Interviewer: The target is a YkgJ family cysteine cluster protein from Desulfotignum: MQDQTPPDTDALSAYFFQIADAAQKETRNSSGTLFPMITQVTDAAARVLVSVALTCESPAPDCASGCSFCCHSRIHVTPLEAILLSAHIQACFTPDEQRHLKTRIRDNLAHTRGQSLAQRVAIKDQTPCIFLDHHACMVYDQRPFICRTWNSLDRRDCEAAFVSGNHDAEIPCLSAPNYVYTLARDVVQSVCTRMHLETGRVELVTAMDLCLALTDAADTFARGETIFKQAMFATGFTAGKA

The starting minibinder is: TLKEVFEEMGNIEIDDDDSDEEKKKKKKKKKKLWKKAEKMLEEVIKKLRKRFYEKKDKEKVKIFQ

Folding the sequences together gives this model.
């Protein structure tokens, strides 16, 4: 086979597949057993990025928990990521936090349902991420891959872009996190495809609404049922791109 | 290639019916292959470091999409 993919991409993909395969052997035969797979691939991606940064003089990112300006973007995720978040909410959010989240979901969808991308960007001030609470992400440790790809070099650039109202503002970011985390996402999606599980690019808020309406979204997903048709973008992910 | 090393590791099937000696031999072979894979992964990390550090590789990102 004549593959035009750069050799480091093939090798890194193979590493992430090995991590995914090993995790699945531990979790065979239990519903929701895909969580170790995606968690370990995500952790492996993070370790690669630490290793790249540890031994070179690269610019340090300025992104941290408590910085929230890119949390006003439309968030797209994989089905398994939405399932992971729903399981985390059920296990770790109090009943009051869950009610508050459902209110945020309802309020967001009231603004965004049926809106084009251009219309959505025009109302970004009114549509913060449903997980944004007092300028911090309630699920920071469980962030979807796309949220991990944004690594600004200076949070003041993010703030200026938000305050300006310029929805076309471009912010200098590290390329390596985007490269590594989108590759990890693509591996996870490939694993799901191999297992005949729902895949695709879904809008986060609509996806969470669908998950939280089910008694056990993780079990439903693990059986190979489709949940996310109403949240699905017409176009899927482009390989290697956020 | 690293893919080929991992494929070779996957082809080593440790069966419950294997003798204790066979299981030990297979585990040792997998460990040797994993060490080889770790060295190859270190080379991948060096290539990534060169790609992103030496090029000072940054991108402009639209943060409202």
């Amino acid at each position: 086979m004549q593959d035009q993919t750069p050799p480091d991409t093939d090798a890194l993909s193979a590493y992430f597949f090995q991590i995914a395969d090993a995790a699945q052997k531990e979790t065979r035969n239990s519903s929701g057993t895909l969580f170790p797979m995606i968690t370990q691939v995500t952790d492996a991606a993070a370790r690669v990025l630490v290793s790249v940064a540890l031994t070179c003089e690269s610019p340090a990112p300025d992104c941290a928990s408590g910085c929230s300006f890119c949390c006003h973007s439309r968030i797209h995720v994989t089905p398994l990521e939405a399932i992971l978040l729903s399981a985390h909410i059920q296990a770790c959010f109090t009943p009051d936090e869950q009610r508050h989240l459902k209110t945020r979901i309802r309020d967001n969808l009231a603004h965004t349902r049926g809106q084009s991308l251009a219309q959505r960007v025009a109302i970004k001030d009114q549509t913060p991420c449903i997980f944004l609470d007092h300028h911090a992400c309630m699920v920071y440790d469980q962030r979807p891959f796309i949220c991990r790809t944004w690594n600004s070099l200076d949070r003041r650039d993010c703030e200026a872009a938000f305050v300006s109202g310029n929805h076309d503002a471009e912010i200098p970011c590290l390329s390596a996190p985007n490269y590594v985390y989108t590759l990890a996402r693509d591996v996870v999606q490939s694993v799901c495809t191999r297992m005949h599980l729902e895949t695709g690019r879904v809008e986060l808020v609509t996806a969470m609404d669908l998950c939280l309406a089910l008694t056990d979204a993780a079990d439903t997903f693990a059986r190979g049922e489709t949940i996310f048709k109403q949240a699905m973008f017409a176009t899927g992910f482009t390989a290697g791109k956020a | 290639t690293l893919k080929e090393v991992f494929e070779e590791m996957g082809n080593i099937e440790i069966d419950d019916d294997d003798s204790d000696e066979e299981k030990k031999k297979k585990k040792k072979k997998k460990k040797k292959l994993w060490k080889k894979a770790e060295k190859m992964l270190e080379e991948v990390i060096k290539k990534l470091r060169k790609r992103f550090y030496e090029k000072k590789d940054k991108e402009k990102v639209k943060i409202f999409q």

All structures and binding effects here are predicted, not measured.

The first variant carries Gly10Asn, Glu59Leu, Lys62Arg and Ile63Arg. Gly10 has no steady partner, while the others touch target Cys173, Asp168 and Cys158, respectively. What would you expect for binding?

Designer: Probably stronger, so this becomes the baseline. Asn10 hydrogen-bonds to target Gln18, Leu59 packs on Leu153 and Leu174, and Arg63 bonds to Asp168's backbone. Arg62 takes over binder Val61's backbone pairing with target Ile171, suggesting that the strand slides into a better fit.

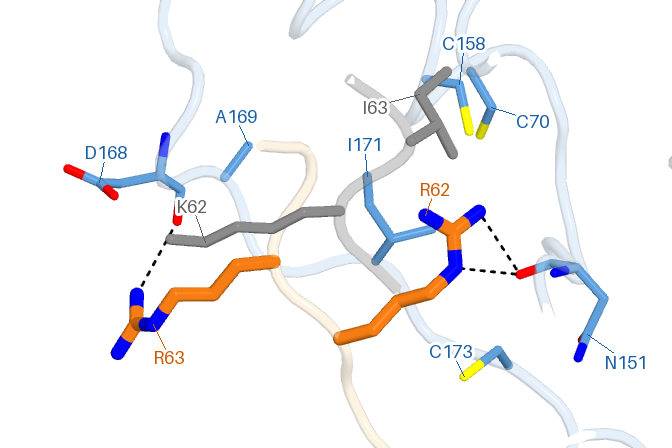
Ile63Arg and Lys62Arg near target Asp168, Ile171 and Cys173, with old side chains gray, new ones orange and target residues blue. These views use one predicted model apiece and draw its polar contacts as dashes; only those that persist from model to model count as bonds in the text.

Interviewer: Leu41, Arg51, Phe52 and Arg63 touch target Tyr15, Pro6, Tyr179 and Asp168, respectively. How would Leu41Ala, Arg51Leu, Phe52Met and Arg63Val fare?

Designer: Likely far worse than the baseline, with no reliable placement on the target. Shrinking Leu41 and removing the Phe52 ring may cost hydrophobic packing.

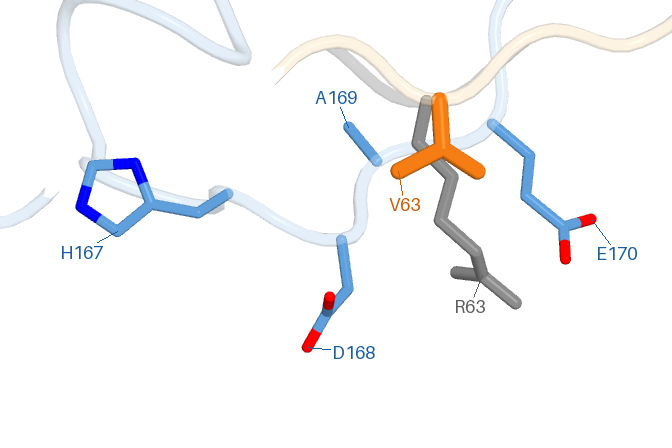
Arg63Val near target Asp168 and Glu170.

Interviewer: Lys3 touches target Ala14, Asn10 Gln18, Leu48 Val52, and Phe64 a pocket around Phe69. Up, down or flat after Lys3Leu, Asn10Asp, Leu48Arg and Phe64Arg?

Designer: Sharply down in the prediction, and the pose is uncertain. Putting charge at hydrophobic contacts could be costly, though no substitution is isolated.

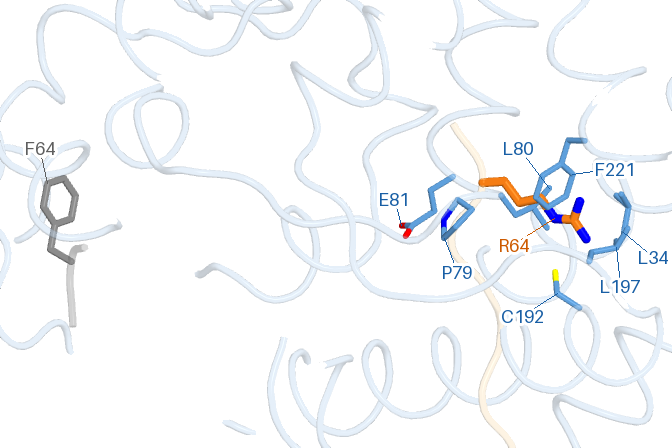
Phe64Arg, overlaid on the earlier pose, with target Leu34, Pro79 and Leu80.

Interviewer: What do you expect from Lys47Tyr, Lys56Pro, Arg63Lys and Gln65Glu? Lys47 grazes target Asp8, Lys56 has no regular contact, and the other two bond to Asp168.

Designer: Probably weaker binding. Lys63 moves to target Trp150 and Asn178, and Glu65 forms a salt bridge with Arg74. The binder shifts and its Phe64 leaves target Phe69, which may outweigh those gains.

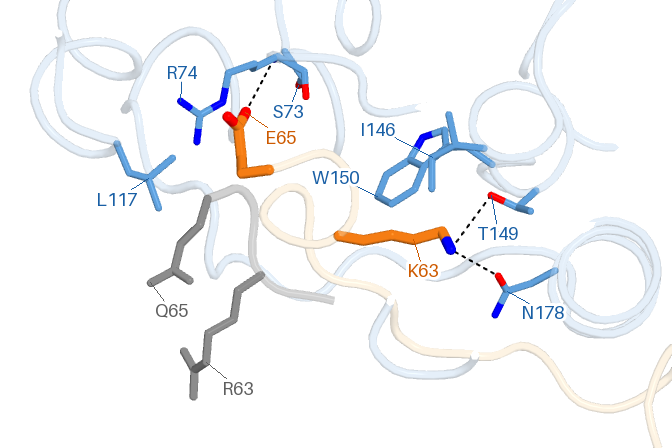
Gln65Glu and Arg63Lys near target Arg74, Trp150 and Asn178.

Interviewer: Arg62 pairs with target Ile171's backbone, and Arg63 bonds to Asp168's. How would Arg62Tyr with Arg63Gln compare?

Designer: Likely worse. Tyr62 moves to target Val121 and Lys124, Gln63 bonds to Asp168, and binder Phe64 again loses its contact with target Phe69. One or both arginines may help position the strand.

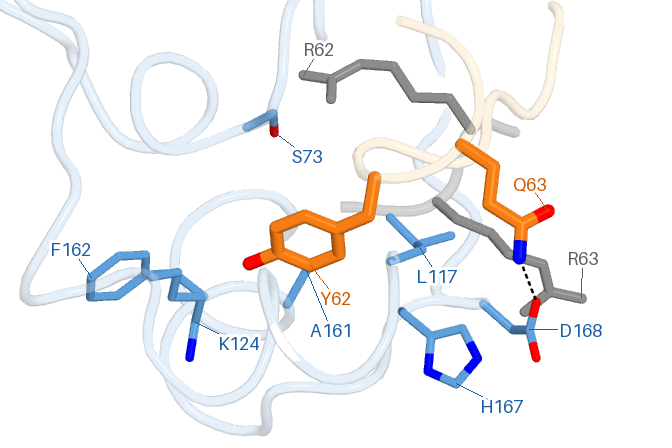
Arg62Tyr and Arg63Gln near target Lys124, His167 and Asp168.

Interviewer: Leu48 and Tyr53 pack on target Val52, Leu59 on Leu153, and Lys60 pairs with Cys173. Up, down or flat after Leu48Ile, Tyr53Asp, Leu59Lys and Lys60Ala?

Designer: Predicted flat, so the baseline stays. Ile48 preserves the packing, and Ala60 keeps the backbone bond, which needs no particular side chain. Asp53 and Lys59 lose their contacts, and it is unclear why that costs so little.

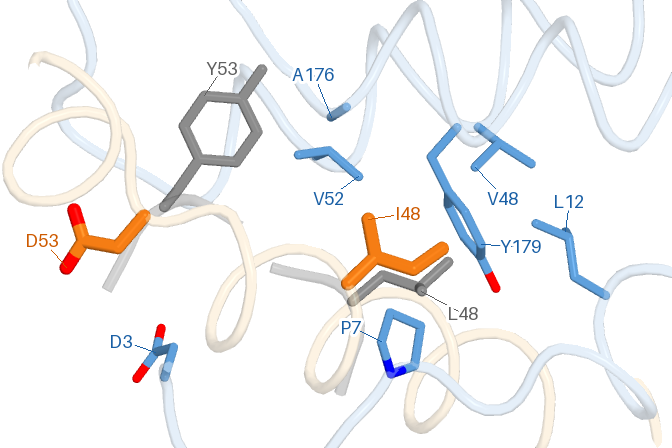
Leu48Ile and Tyr53Asp near target Val52, Ala176 and Tyr179.

Interviewer: What should Leu41Tyr, Lys58Asn, Arg62His and Phe64Leu do? The old residues touch target Tyr15, Ser175, Ile171 and Phe69, respectively.

Designer: Probably weaken binding. Those contacts survive, and Tyr41 adds a bond to target Ser51, but the binder's first helix loses its packing on target Ala11, Ala14 and Tyr15. The bulkier tyrosine may displace it.

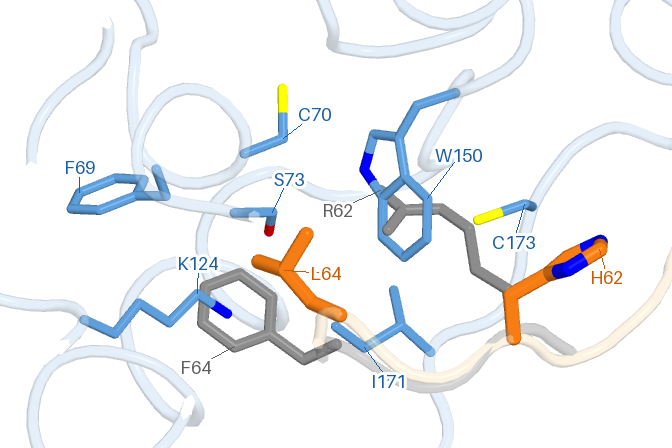
Phe64Leu and Arg62His near target Phe69, Trp150 and Ile171.

Interviewer: Phe6 lies against target Ala14, Tyr15 and Gln18. Lys47 grazes Asp8, Arg51 touches Pro6, and Tyr53 covers Val52 and Cys56. How would Phe6Glu, Lys47Ala, Arg51Gly and Tyr53Ile fare?

Designer: Likely much worse. The pose shifts, Glu6 finds no lasting partner, and Ile53 keeps only target Cys56. A carboxylate is probably a poor replacement for the ring, and glycine may loosen the second helix.

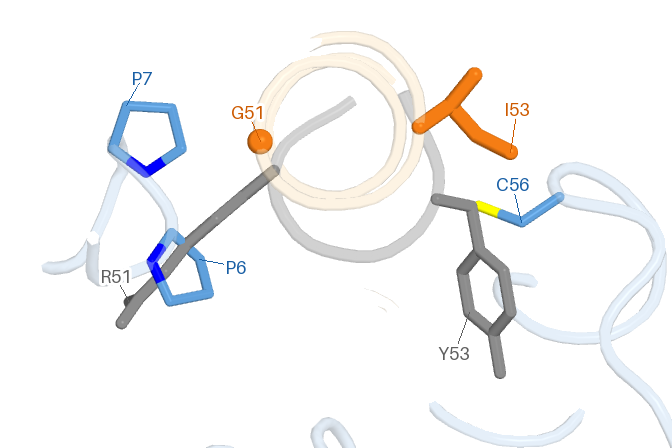
Tyr53Ile and Arg51Gly near target Pro6, Pro7 and Cys56.

Interviewer: Up, down or flat after Phe6Val and Asp57Phe? Phe6 covers that same patch, and Asp57 has a backbone bond to target Ser175.

Designer: Predicted far down, with no dependable pose. Valine may be too small for the patch, although the loop substitution could also be responsible.

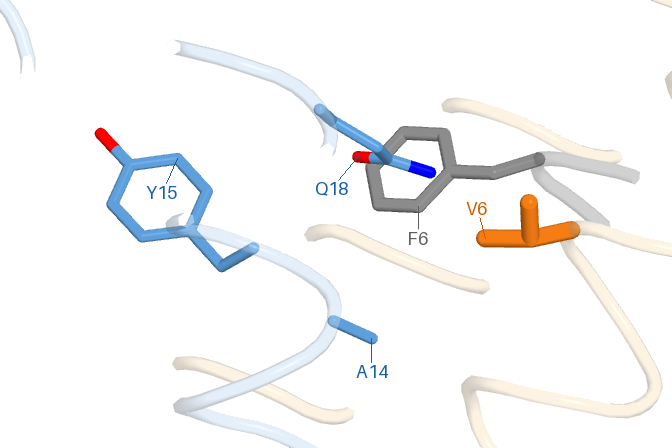
Phe6Val near target Ala14, Tyr15 and Gln18.

Interviewer: What do you expect from Leu2Tyr, Phe6Ser, Tyr53Phe and Phe64Trp? The old residues touch target Ala11, Tyr15, Val52 and Phe69, respectively.

Designer: Probably much weaker binding. Phe53 and Trp64 retain much of the packing, but Tyr2 and Ser6 disengage and the binder shifts. That points toward a lost anchor on the first helix.

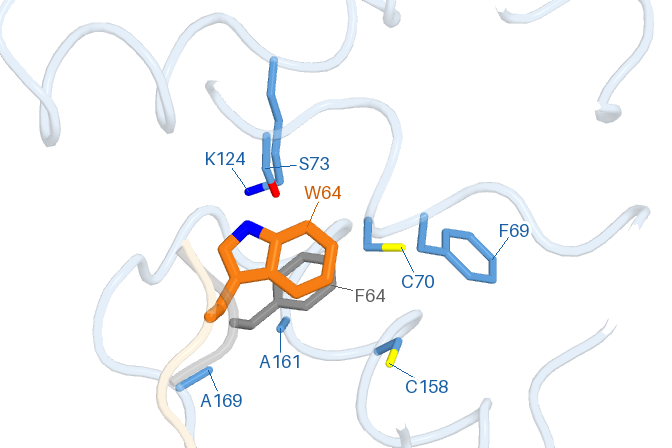
Phe64Trp near target Phe69, Cys70 and Cys158.

Interviewer: Leu2 touches target Ala11, Leu41 Tyr15, Lys58 Ser175, and Val61 Glu170. How would Leu2Val, Leu41Met, Lys58Tyr and Val61Ile compare?

Designer: Likely on par, so none is kept. Val2 and Met41 hold the same partners, as suits conservative hydrophobic swaps. Tyr58 reaches target Leu153 and Leu174, and Ile61 reaches Trp150 and Cys173, with no apparent net benefit.

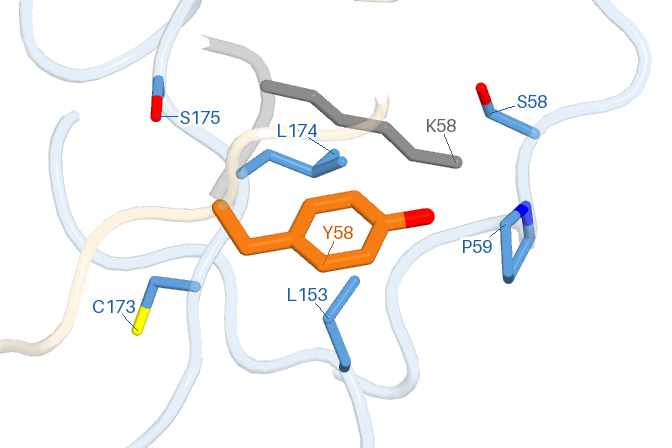
Lys58Tyr near target Leu153, Leu174 and Ser175.

Interviewer: Up, down or flat after Lys3Trp, Leu41Lys, Arg51Asp and Leu59Lys? The old residues pack on target Ala14, Tyr15, Pro6 and Leu153, respectively.

Designer: Predicted down. Trp3 and Asp51 lack steady partners. Lys41 still touches target Tyr15, but binder Phe6 leaves it as the pose shifts. Charge may disrupt that hydrophobic cluster.

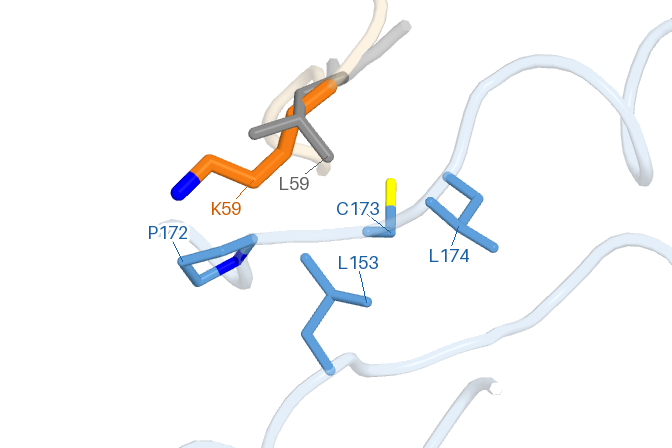
Leu59Lys near target Leu153 and Leu174.

Interviewer: Phe6 packs on target Tyr15, Arg49 bonds to the backbone of Ser51 and Val52, Lys58 binds Ser175, and Leu59 touches Leu174. What should Phe6Trp, Arg49Glu, Lys58Arg and Leu59Thr do?

Designer: Probably weaken binding greatly. Arg58 and Thr59 bond to target Ser175, but Trp6 slides toward Ile19 and the pose shifts. Glu49 retains only target Thr55, plausibly because it cannot donate hydrogen bonds to backbone carbonyls.

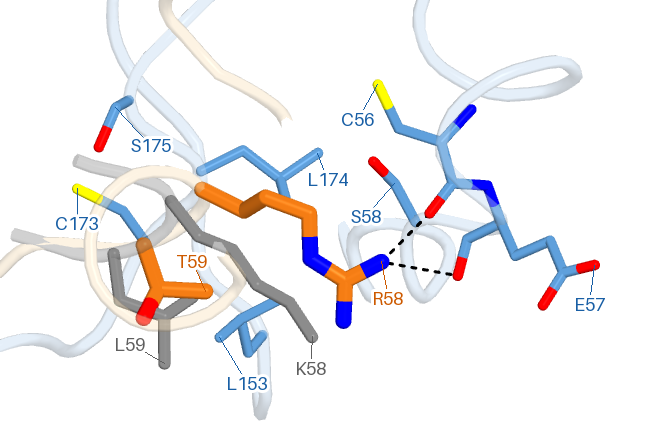
Lys58Arg and Leu59Thr near target Cys56, Leu153 and Ser175.

Interviewer: Lys47 only brushes target Asp8, and Val61 packs on Glu170. How would Lys47Arg with Val61Glu fare?

Designer: Likely better, and both carry forward. Arg47 forms a salt bridge with target Asp8, the likelier source of the gain. Glu61 packs on target Pro172 but sits near the like-charged Glu170.

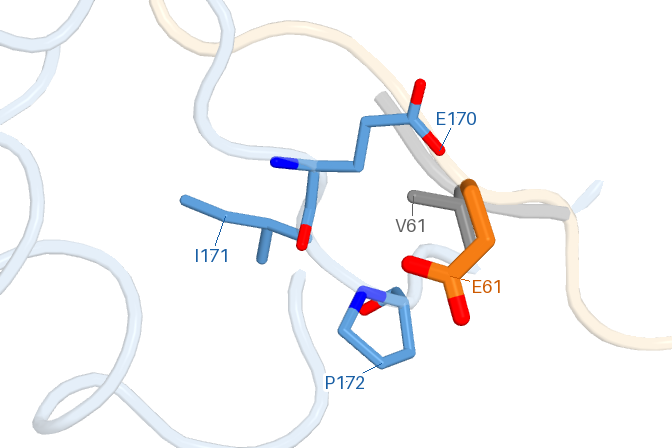
Val61Glu near target Glu170 and Pro172.

Interviewer: Lys29 and Leu33 have no steady contacts, Lys60 pairs with target Cys173, and Phe64 fills the Phe69 pocket. Up, down or flat after Lys29Glu, Leu33Tyr, Lys60Thr and Phe64Lys?

Designer: Predicted up, making this the baseline. Glu29 and Tyr33 stay off the interface. Thr60 packs on target Leu153 and Cys173, while Lys64 trades the pocket for a salt bridge with Asp168. The strand appears to slide again, and lysine may suit its acidic surroundings.

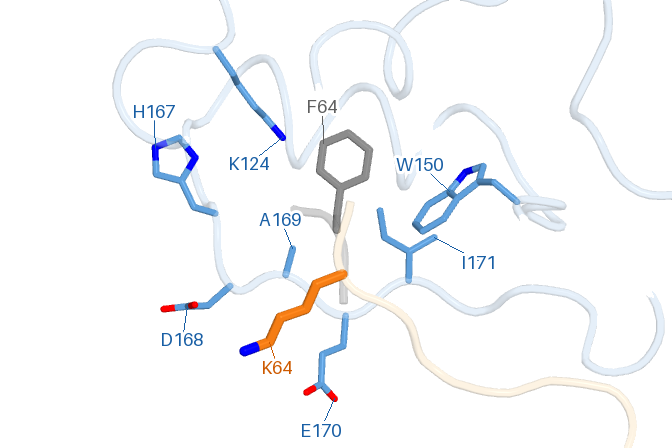
Phe64Lys near target Asp168 and Glu170.

Interviewer: Ile45 packs on target Ser51 and Val52, and Arg47 pairs with Asp8. Glu61 now bonds to Cys173 and Asn178, and Arg62 to Glu170. What do you expect from Ile45Glu, Arg47Lys, Glu61Lys and Arg62Leu?

Designer: Probably weaker binding. Glu45 bonds to target Ser51 and Leu62 packs on Trp150, but Lys61 loses the hydrogen bonds. The salt bridges from positions 47 and 62 also vanish, which may explain the decline.

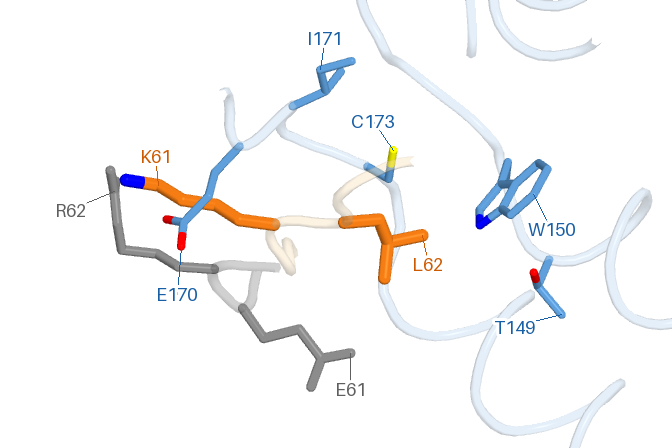
Arg62Leu and Glu61Lys near target Trp150, Glu170 and Cys173.

Interviewer: Which design comes out best?

Designer: The fifteenth variant, which also inherits the first and fourteenth. It is predicted to bind far better than the start, with a confidently modelled interface: TLKEVFEEMNNIEIDDDDSDEEKKKKKKEKKKYWKKAEKMLEEVIKRLRKRFYEKKDKLTERRKQ

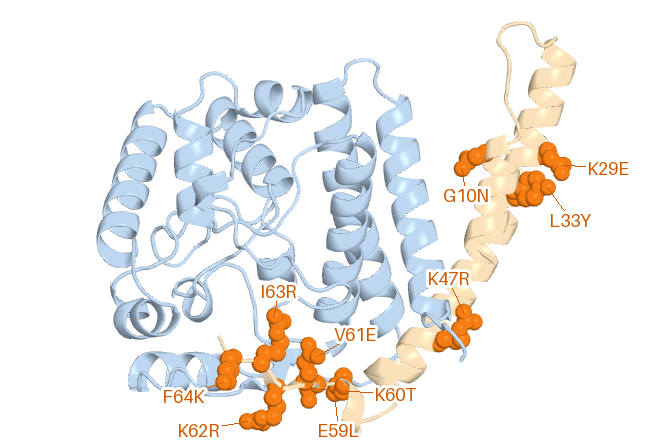
The final complex, with the target pale blue, the binder pale orange and substituted side chains as orange spheres.

Interviewer: What does this target want from a binder?

Designer: Substitutions came in groups, so individual roles are inferences. On the helices, the predictions favor Phe6 and a flexible hydrophobic residue at 41 against target Tyr15, with nonpolar residues at 45, 48 and 52 along target Val52 and Tyr179. They also favor Arg47 beside target Asp8, and Arg49 donating bonds to the target backbone.

The binder's tail should pair with the backbone of target Ile171 to Ser175, with Thr60 on Leu153, Glu61 bonding to Asn178, and Arg63 against Thr149 and Trp150. Positive side chains at 62 and 64 suit target Glu170 and Asp168.

Avoid replacing Phe6, Arg62 or Arg63, or putting charge at 41, 45 or 48. Every variant that does so to these residues is predicted to bind less well.